The target was an IraD/Gp25-like domain-containing protein from Novispirillaceae.

Target sequence: MAGMDASTGLLLGGVAHIRQSVTDILMTPLGSLLWRPDYGSLIPGALDRPMTPDFVSWVAHEAAIRLRRWEDRWTLRRSVPLVSRQGQLVLTLEGTLTDTGQLYVFDVQVKA

Starting minibinder sequence: SLKAELIASTEKAIAEAEREGAPPEEIKRLREILERFKSMEIPDHEVVFPGEEPPSLEFLERILRILEQ

In silico complex, binder last:
């Protein structure tokens, strides 16, 4: 699926297409796509839960499972869930491009 | 705890960078990040840093930026 752009129709440079795909995987509710009911994650359906340490850790674990399942162009090495001073939940993700081994790091805000 | 893990992981990154002969500017930045993590009030939750490899400088930079927001 190299080079497919699911979001904007713009030519995406470098790793921007992967970043969009990762965001889509994490923020698409499981069962919401008719042809791929197992695509996405449980994260959007759980965002009404209290921001406890257990919930925060679970978000990172769920993200790791789903990203390894659905994004094969970038291999996740680690994720750290962070709660900003503003109360946002952000996943900081480190991984490598599957074809080159090049490091690519980015963050995804999963809760405002 | 998140603070303890960030400190330990950054110390590990410094040790690896020194062993590999990384540029002095990279090692200096890692030490600056370590001191920032030590001085910060960091909300507590469990984290998992899988594998034996230390995190990259870029990963630690992003974490610091988010925590300083």
């Amino acid at each position: 699926m190299a080079g497919m752009d699911a979001s904007t129709g713009l030519l995406l440079g470098g790793v921007a297409h992967i970043r969009q795909s990762v965001t889509d995987i994490l923020m698409t509710p499981l069962g919401s796509l008719l042809w791929r009911p197992d695509y996405g994650s449980l994260i959007p359906g759980a965002l009404d839960r209290p921001m406890t340490p257990d919930f925060v850790s679970w978000v990172a674990h769920e993200a790791a499972i789903r990203l390894r399942r659905w994004e094969d162009r970038w291999t996740l090495r680690r994720s750290v869930p962070l709660v900003s001073r503003q109360g946002q939940l952000v996943l900081t993700l480190e991984g490598t491009l599957t074809d080159t081994g090049q490091l690519y790091v980015f963050d995804v805000q999963v809760k405002a | 705890s998140l603070k303890a893990e960030l400190i330990a992981s950054t110390e590990k990154a410094i040790a690896e960078a020194e062993r590999e002969g990384a540029p002095p500017e990279e090692i200096k930045r890692l030490r600056e990040i370590l001191e920032r993590f030590k001085s910060m009030e960091i909300p507590d939750h469990e984290v998992v840093f899988p594998g034996e490899e230390p995190p990259s400088l870029e990963f630690l930079e992003r974490i610091l930026r988010i925590l300083e927001q």

All structures and binding effects below were computed, and confirming them would take experiments.

## Design 1: H45Y + F49D

H45Y + F49D was predicted to stabilize the complex, and this design replaced the starting sequence as the baseline. Both swaps lay in the binder's long loop before helix 3. His45 had rested against target Pro53, Val56 and Pro81; Tyr45 kept these neighbors and added Leu82, but gave up a hydrogen bond to the Pro81 backbone. Phe49 had touched target Val80, whereas Asp49 formed a salt bridge with target Arg78. The larger ring and the charge pair may both have helped, but their effects were not separated.

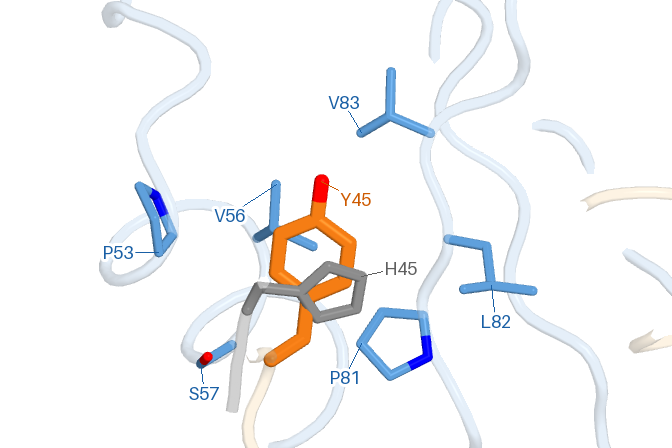
H45Y, with the old side chain in gray, the new one in orange, and target Pro53, Val56, Pro81 and Leu82 in blue. These views use one predicted model apiece and draw its polar contacts as dashes; the discussion ignores those that don't recur across predictions.

## Design 2: P54V + I66L

With P54V + I66L, predicted affinity decreased. In the binder loop, Val54 kept a backbone hydrogen bond to target Arg77 and added one to Arg78. On helix 3, Leu66 still met target Leu82 and Val90 but lost isoleucine's contact with Ser84, while binder Phe59 lost target Leu93. A more flexible loop or a poorer helix fit may have outweighed the added bond.

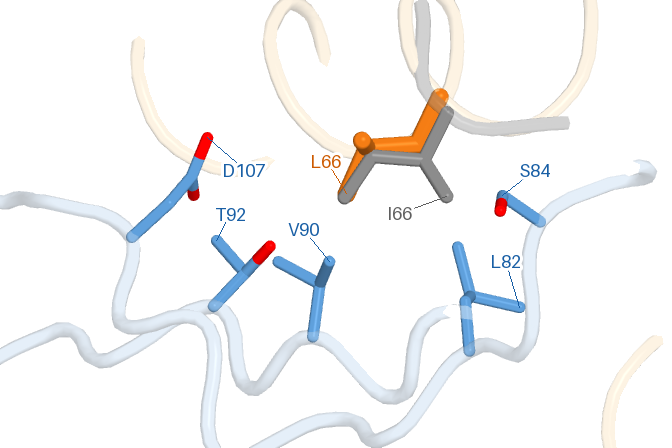
I66L beside target Leu82, Ser84 and Val90.

## Design 3: S56N + L67E

S56N + L67E ranked far lower than the baseline, and the binder could not be placed reliably on the target. Binder Ser56, just before helix 3, had hydrogen-bonded to target Glu94 through both backbone and side chain and touched Leu103. Leu67, late in that helix, had covered target Leu82. Disturbed hydrogen bonds or a charge beside a nonpolar surface could each have been responsible.

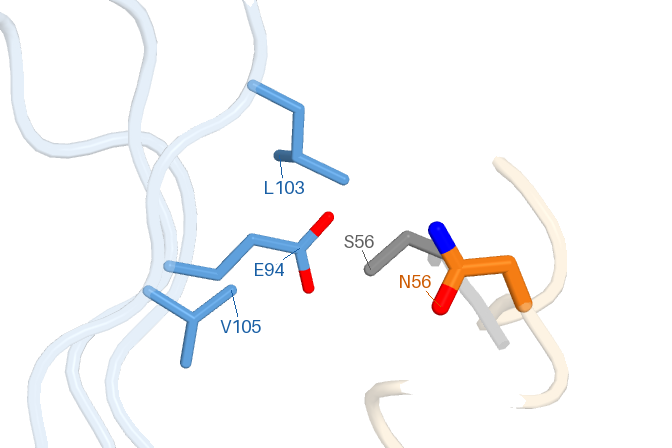
S56N with target Glu94, Leu103 and Val105.

## Design 4: Y45N + E53Y

The design carrying Y45N + E53Y was predicted to bind much more weakly. The small, polar Asn45 held none of tyrosine's contacts with target Pro53, Val56, Pro81 and Leu82, and neighboring binder Glu46 let go of target Ser57. Further along the loop, Tyr53 preserved glutamate's contact with target Arg77 and its backbone bond to Arg78. The lost contacts pointed toward position 45, although removing the acid at 53 may also have been costly.

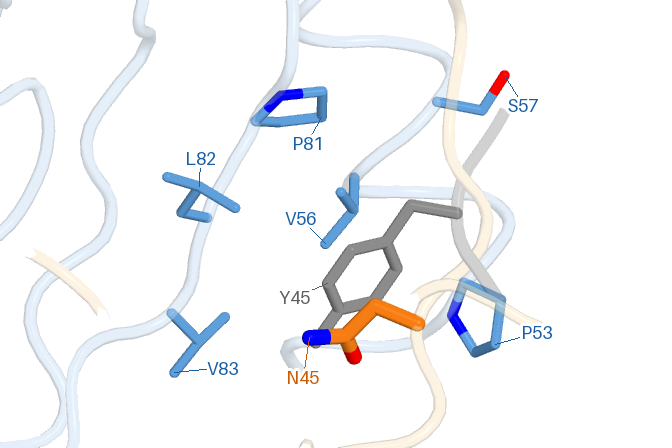
Y45N among target Pro53, Val56, Pro81 and Leu82.

## Design 5: E53V + E58F

Predicted affinity decreased sharply with E53V + E58F. Binder Val53 retained the backbone bond to target Arg78 but no longer reached Arg77. On helix 3, Glu58 had leaned on target Val105, whereas Phe58 found no consistent partner. Both swaps thus added hydrophobicity while losing contact, and neither could be assigned the whole effect.

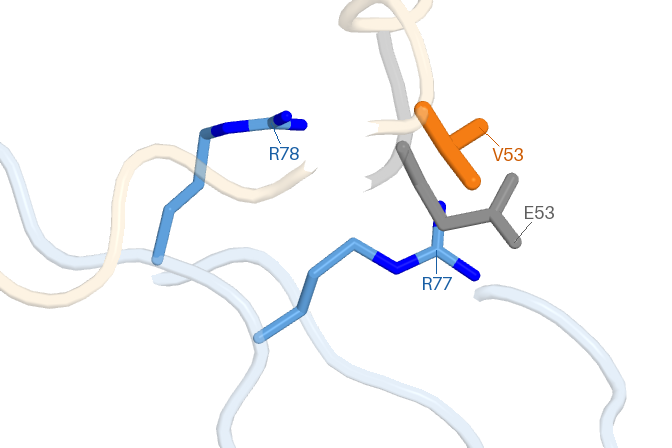
E53V next to target Arg77 and Arg78.

## Design 6: D49V

D49V alone was predicted to destabilize the complex strongly. Valine still lay against target Arg78 but could not form the salt bridge made by binder Asp49, and adjacent Val48 lost target Ala64. This suggested that the loop position contributed through its negative charge, for which simple contact was a poor substitute.

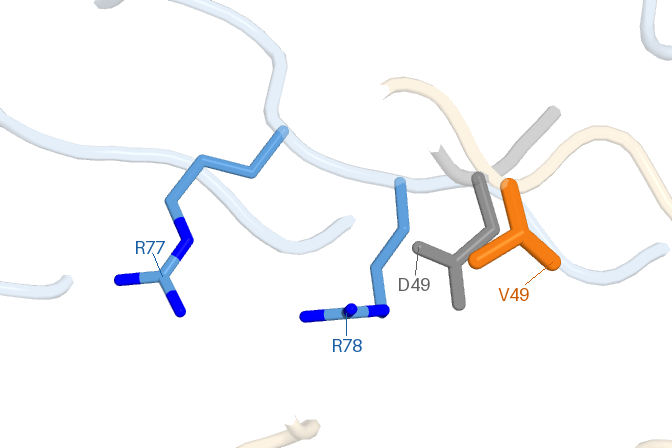
D49V alongside target Arg77 and Arg78.

## Design 7: Y45F

Y45F ranked far worse than the baseline. Like tyrosine, binder Phe45 sat against target Pro53, Val56 and Pro81, but it touched Val83 in place of Leu82, and binder Val48 again lost target Ala64. The swap removed only a hydroxyl, which had shown no hydrogen bond to the target. These small changes did not account for the size of the drop.

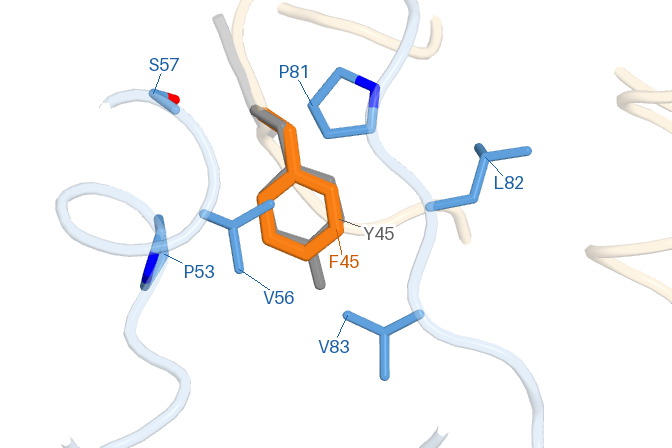
Y45F with target Pro53, Val56, Pro81, Leu82 and Val83.

## Design 8: R62A

After R62A, the binder was predicted to bind far more weakly. From helix 3, Arg62 had stretched across target Thr92 and Val105 and formed a salt bridge with Asp107; alanine only grazed these residues. Binder loop residues Tyr45, Glu46 and Val48 also lost contacts. Arginine probably suited the site because its long stem covered the strand surface while its charged tip reached the acid.

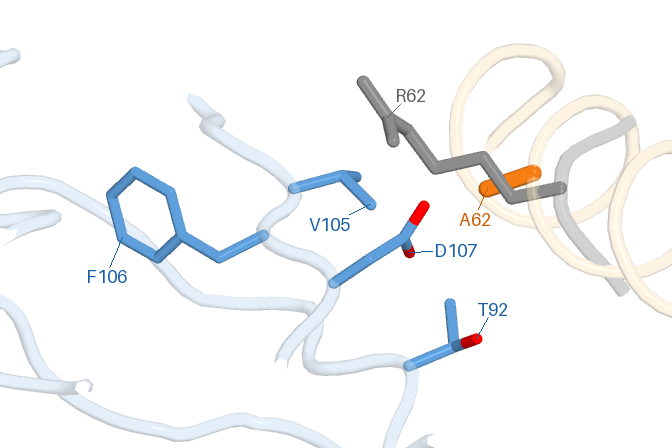
R62A opposite target Thr92, Val105 and Asp107.

## Design 9: F59E + R62E

F59E + R62E ranked much lower and yielded no dependable binding geometry. On binder helix 3, Phe59 had spanned target Arg78, Val80, Thr92, Leu93, Glu94 and Val105, while Arg62 had paired with target Asp107. The swaps plausibly removed broad aromatic packing and set two acids against the target's own, Glu94 and Asp107.

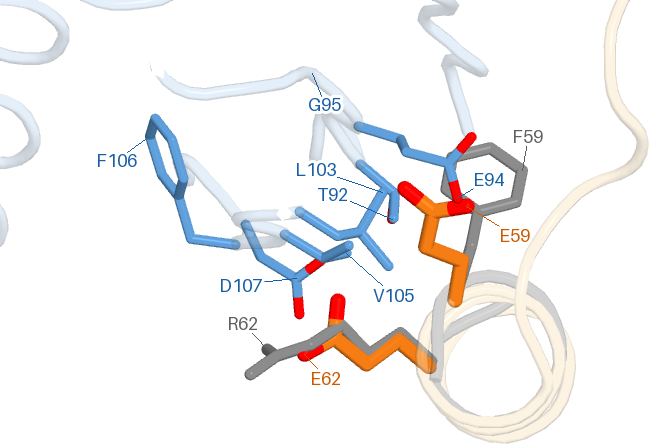
F59E + R62E laid onto the baseline pose, with target Thr92, Glu94, Val105 and Asp107.

## Design 10: V48E

V48E was predicted to destabilize the complex. Binder Val48 had tied the loop to two parts of the target, nestling against helix residues Ala60, His61 and Ala64 while sharing a backbone hydrogen bond with strand residue Ser79. Glu48 kept only a faint contact with His61, and the preceding loop residues lost some packing. A compact nonpolar side chain appeared to fit this alanine-lined surface better than a long charged one.

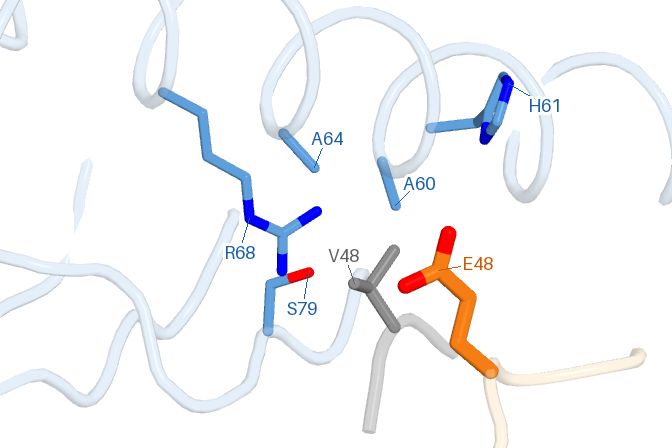
V48E near target Ala60, His61, Ala64 and Ser79.

## Design 11: L2P + D44N

A large decrease in predicted affinity followed L2P + D44N. Leu2, on binder helix 1, had brushed target Val80 and Leu82, but proline made no stable contact. In the loop, Asp44 had skimmed target Pro53, whereas Asn44 settled against Val83. Binder Tyr45 left target Pro53, Val56 and Pro81 for Val80. The loop had apparently shifted, and its new contacts did not seem to repay those lost; either swap could have caused this.

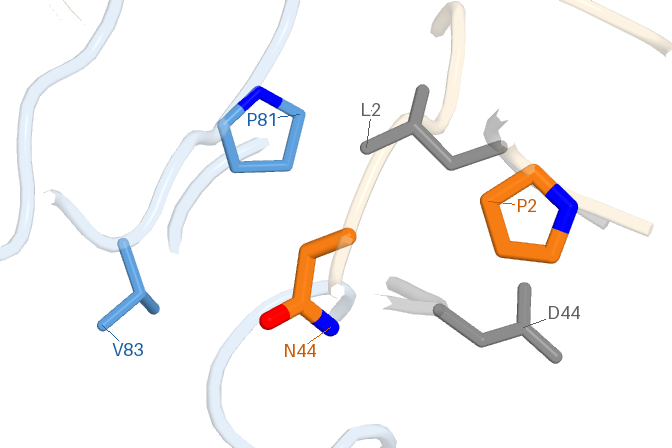
L2P + D44N, with the old binder laid onto the new pose beside target Pro81 and Val83.

## Design 12: E53M + I63R

The combination E53M + I63R ranked far worse, leaving the binder's placement uncertain. Ile63 on helix 3 had fitted against target Val80, Leu82 and Thr92, a largely nonpolar patch likely to accommodate arginine poorly. Met53 also removed the binder's negative charge near target Arg77, so both swaps may have contributed.

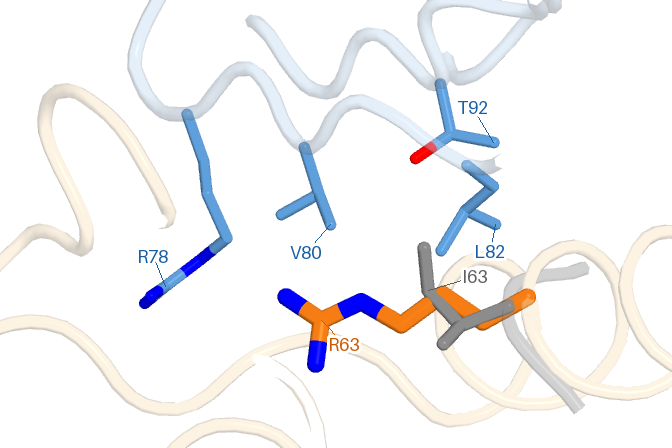
I63R facing target Val80, Leu82 and Thr92.

## Design 13: P50L

With P50L, predicted affinity increased, and the swap joined H45Y + F49D in the baseline. Binder Pro50 had made only glancing contact with target Arg77. Leu50 packed against target Leu76, and both it and binder Gly51 formed backbone-to-backbone hydrogen bonds with Arg77. The binder's terminal Gln69 also gained a backbone bond to target Arg85. Proline lacks an amide hydrogen and restricts the backbone, so replacing it probably let the loop pair with the target strand while adding nonpolar contact.

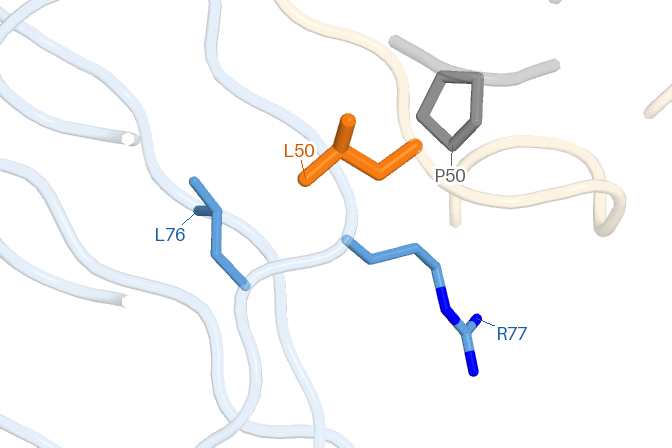
P50L beside target Leu76 and Arg77.

## Design 14: E46A

E46A ranked lower than the new baseline. Binder Glu46 had lain against target Ser57 and bonded to it through the backbone. Ala46 touched target Val56 instead, and the Ser57 bond passed to binder Val47. Nearby Tyr45 lost target Pro53, Val56 and Pro81 while gaining a hydrogen bond to the Val83 backbone. Glutamate may therefore have helped keep the loop aligned, even without a salt bridge.

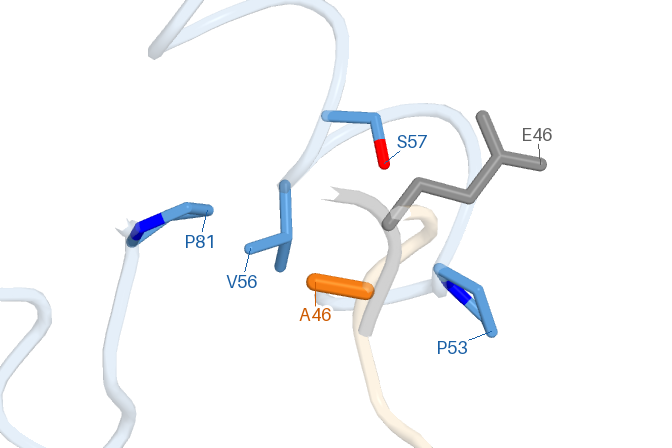
E46A, with the old binder laid onto the new pose near target Pro53, Val56, Ser57 and Pro81.

## Design 15: V47G + I63V

V47G + I63V was predicted to destabilize the complex substantially. Binder Val47 in the loop and Ile63 on helix 3 had both contacted target Val80, and neither smaller replacement did, although Val63 retained target Leu82 and Thr92. Binder Leu50 picked up contact with Val80, but Tyr45 lost target Pro81 and Leu82. Reduced nonpolar bulk and glycine's flexibility were both plausible causes.

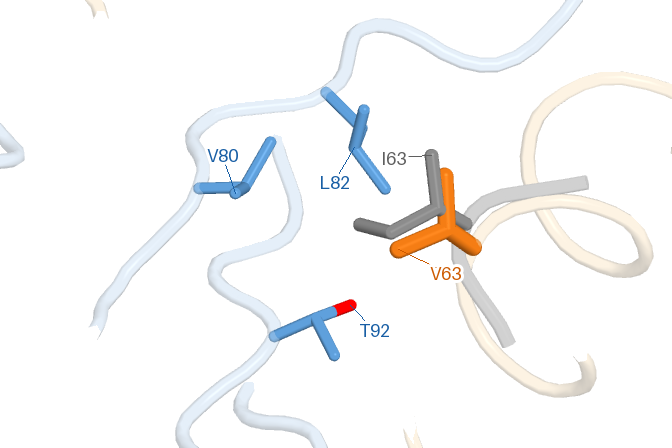
I63V with target Val80, Leu82 and Thr92.

## Design 16: E53F

The E53F design was predicted to bind more weakly. In this baseline, binder Glu53 formed a salt bridge with target Arg77. Phenylalanine preserved the packing against Arg77 and the backbone bond to Arg78, leaving the missing charge pair as the likeliest explanation.

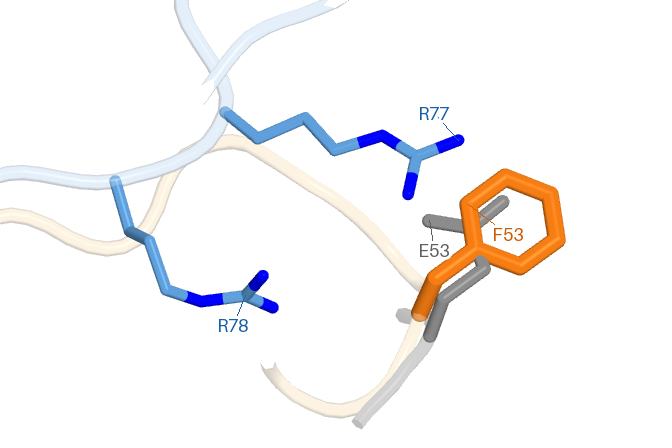
E53F next to target Arg77 and Arg78.

## Design 17: E53D

E53D left predicted affinity essentially unchanged, and the baseline kept glutamate. The shorter binder Asp53 no longer packed against target Arg77, yet it maintained that salt bridge and the backbone bond to Arg78. Together with E53F, this suggested that charge mattered more than side-chain bulk here.

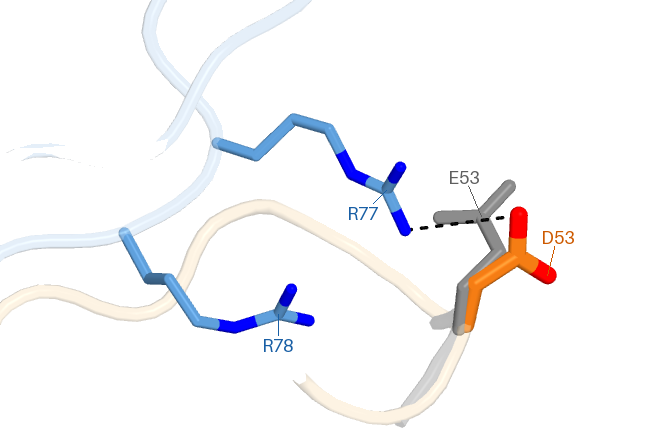
E53D alongside target Arg77 and Arg78.

## Design 18: L2R

L2R ranked far lower than the baseline. Leu2 on binder helix 1 had by now come to rest against target Val80; Arg2 made no lasting target contact, and binder Tyr45 lost target Leu82. A charge was probably unfavorable beside this nonpolar patch, though the contact changes were modest for so large an effect.

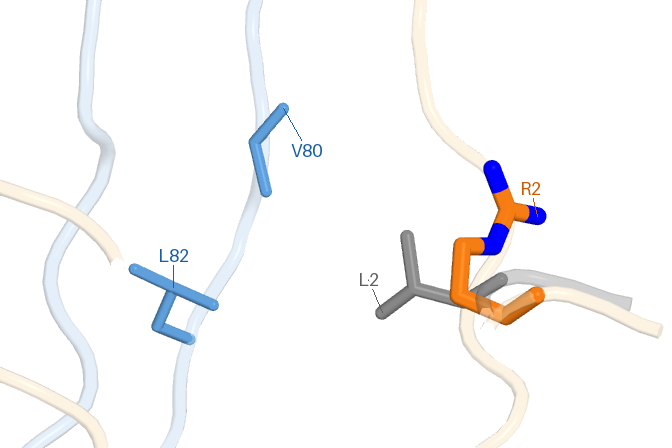
L2R near target Val80 and Leu82.

## Final design and target preferences

Design 13, carrying H45Y + F49D + P50L, was the best overall. It ranked far higher than the starting binder, and its interface was predicted with confidence.

Final sequence: SLKAELIASTEKAIAEAEREGAPPEEIKRLREILERFKSMEIPDYEVVDLGEEPPSLEFLERILRILEQ

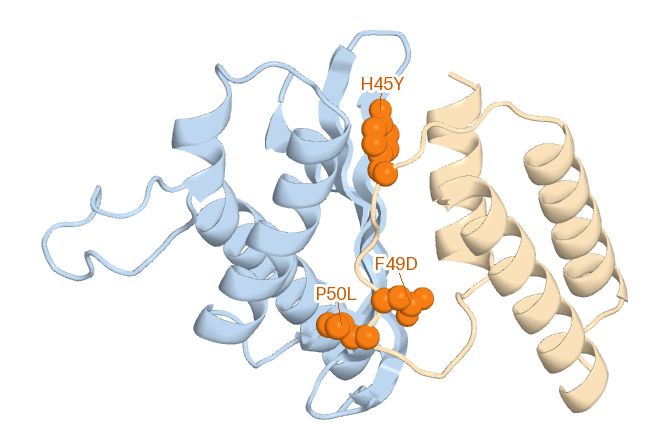
The final complex, with the target in pale blue, the binder in pale orange, and the side chains of H45Y + F49D + P50L as orange spheres.

The predictions favored a binder loop that followed the target's strand at Arg77 to Ser79 with backbone hydrogen bonds and met its arginines with acids: aspartate at binder position 49, and glutamate or aspartate at 53. In that loop they also preferred leucine over proline at 50, compact Val48 against the target helix, Glu46 beside target Ser57, and specifically tyrosine at 45 against target Pro53, Val56 and Pro81.

On helix 3, the favored design placed aromatic Phe59 across the target's strands and long, basic Arg62 against target Asp107. Nonpolar binder residues Leu2, Val47, Ile63, Ile66 and Leu67 covered the patch around target Val80 and Leu82, and binder Ser56 hydrogen-bonded to target Glu94. Support for positions 47, 56, 59, 63, 66 and 67 came only from paired swaps and was less certain. The predictions disfavored placing charges against nonpolar patches, exchanging salt bridges for hydrophobic contact, and swaps that displaced binder Tyr45 from its site.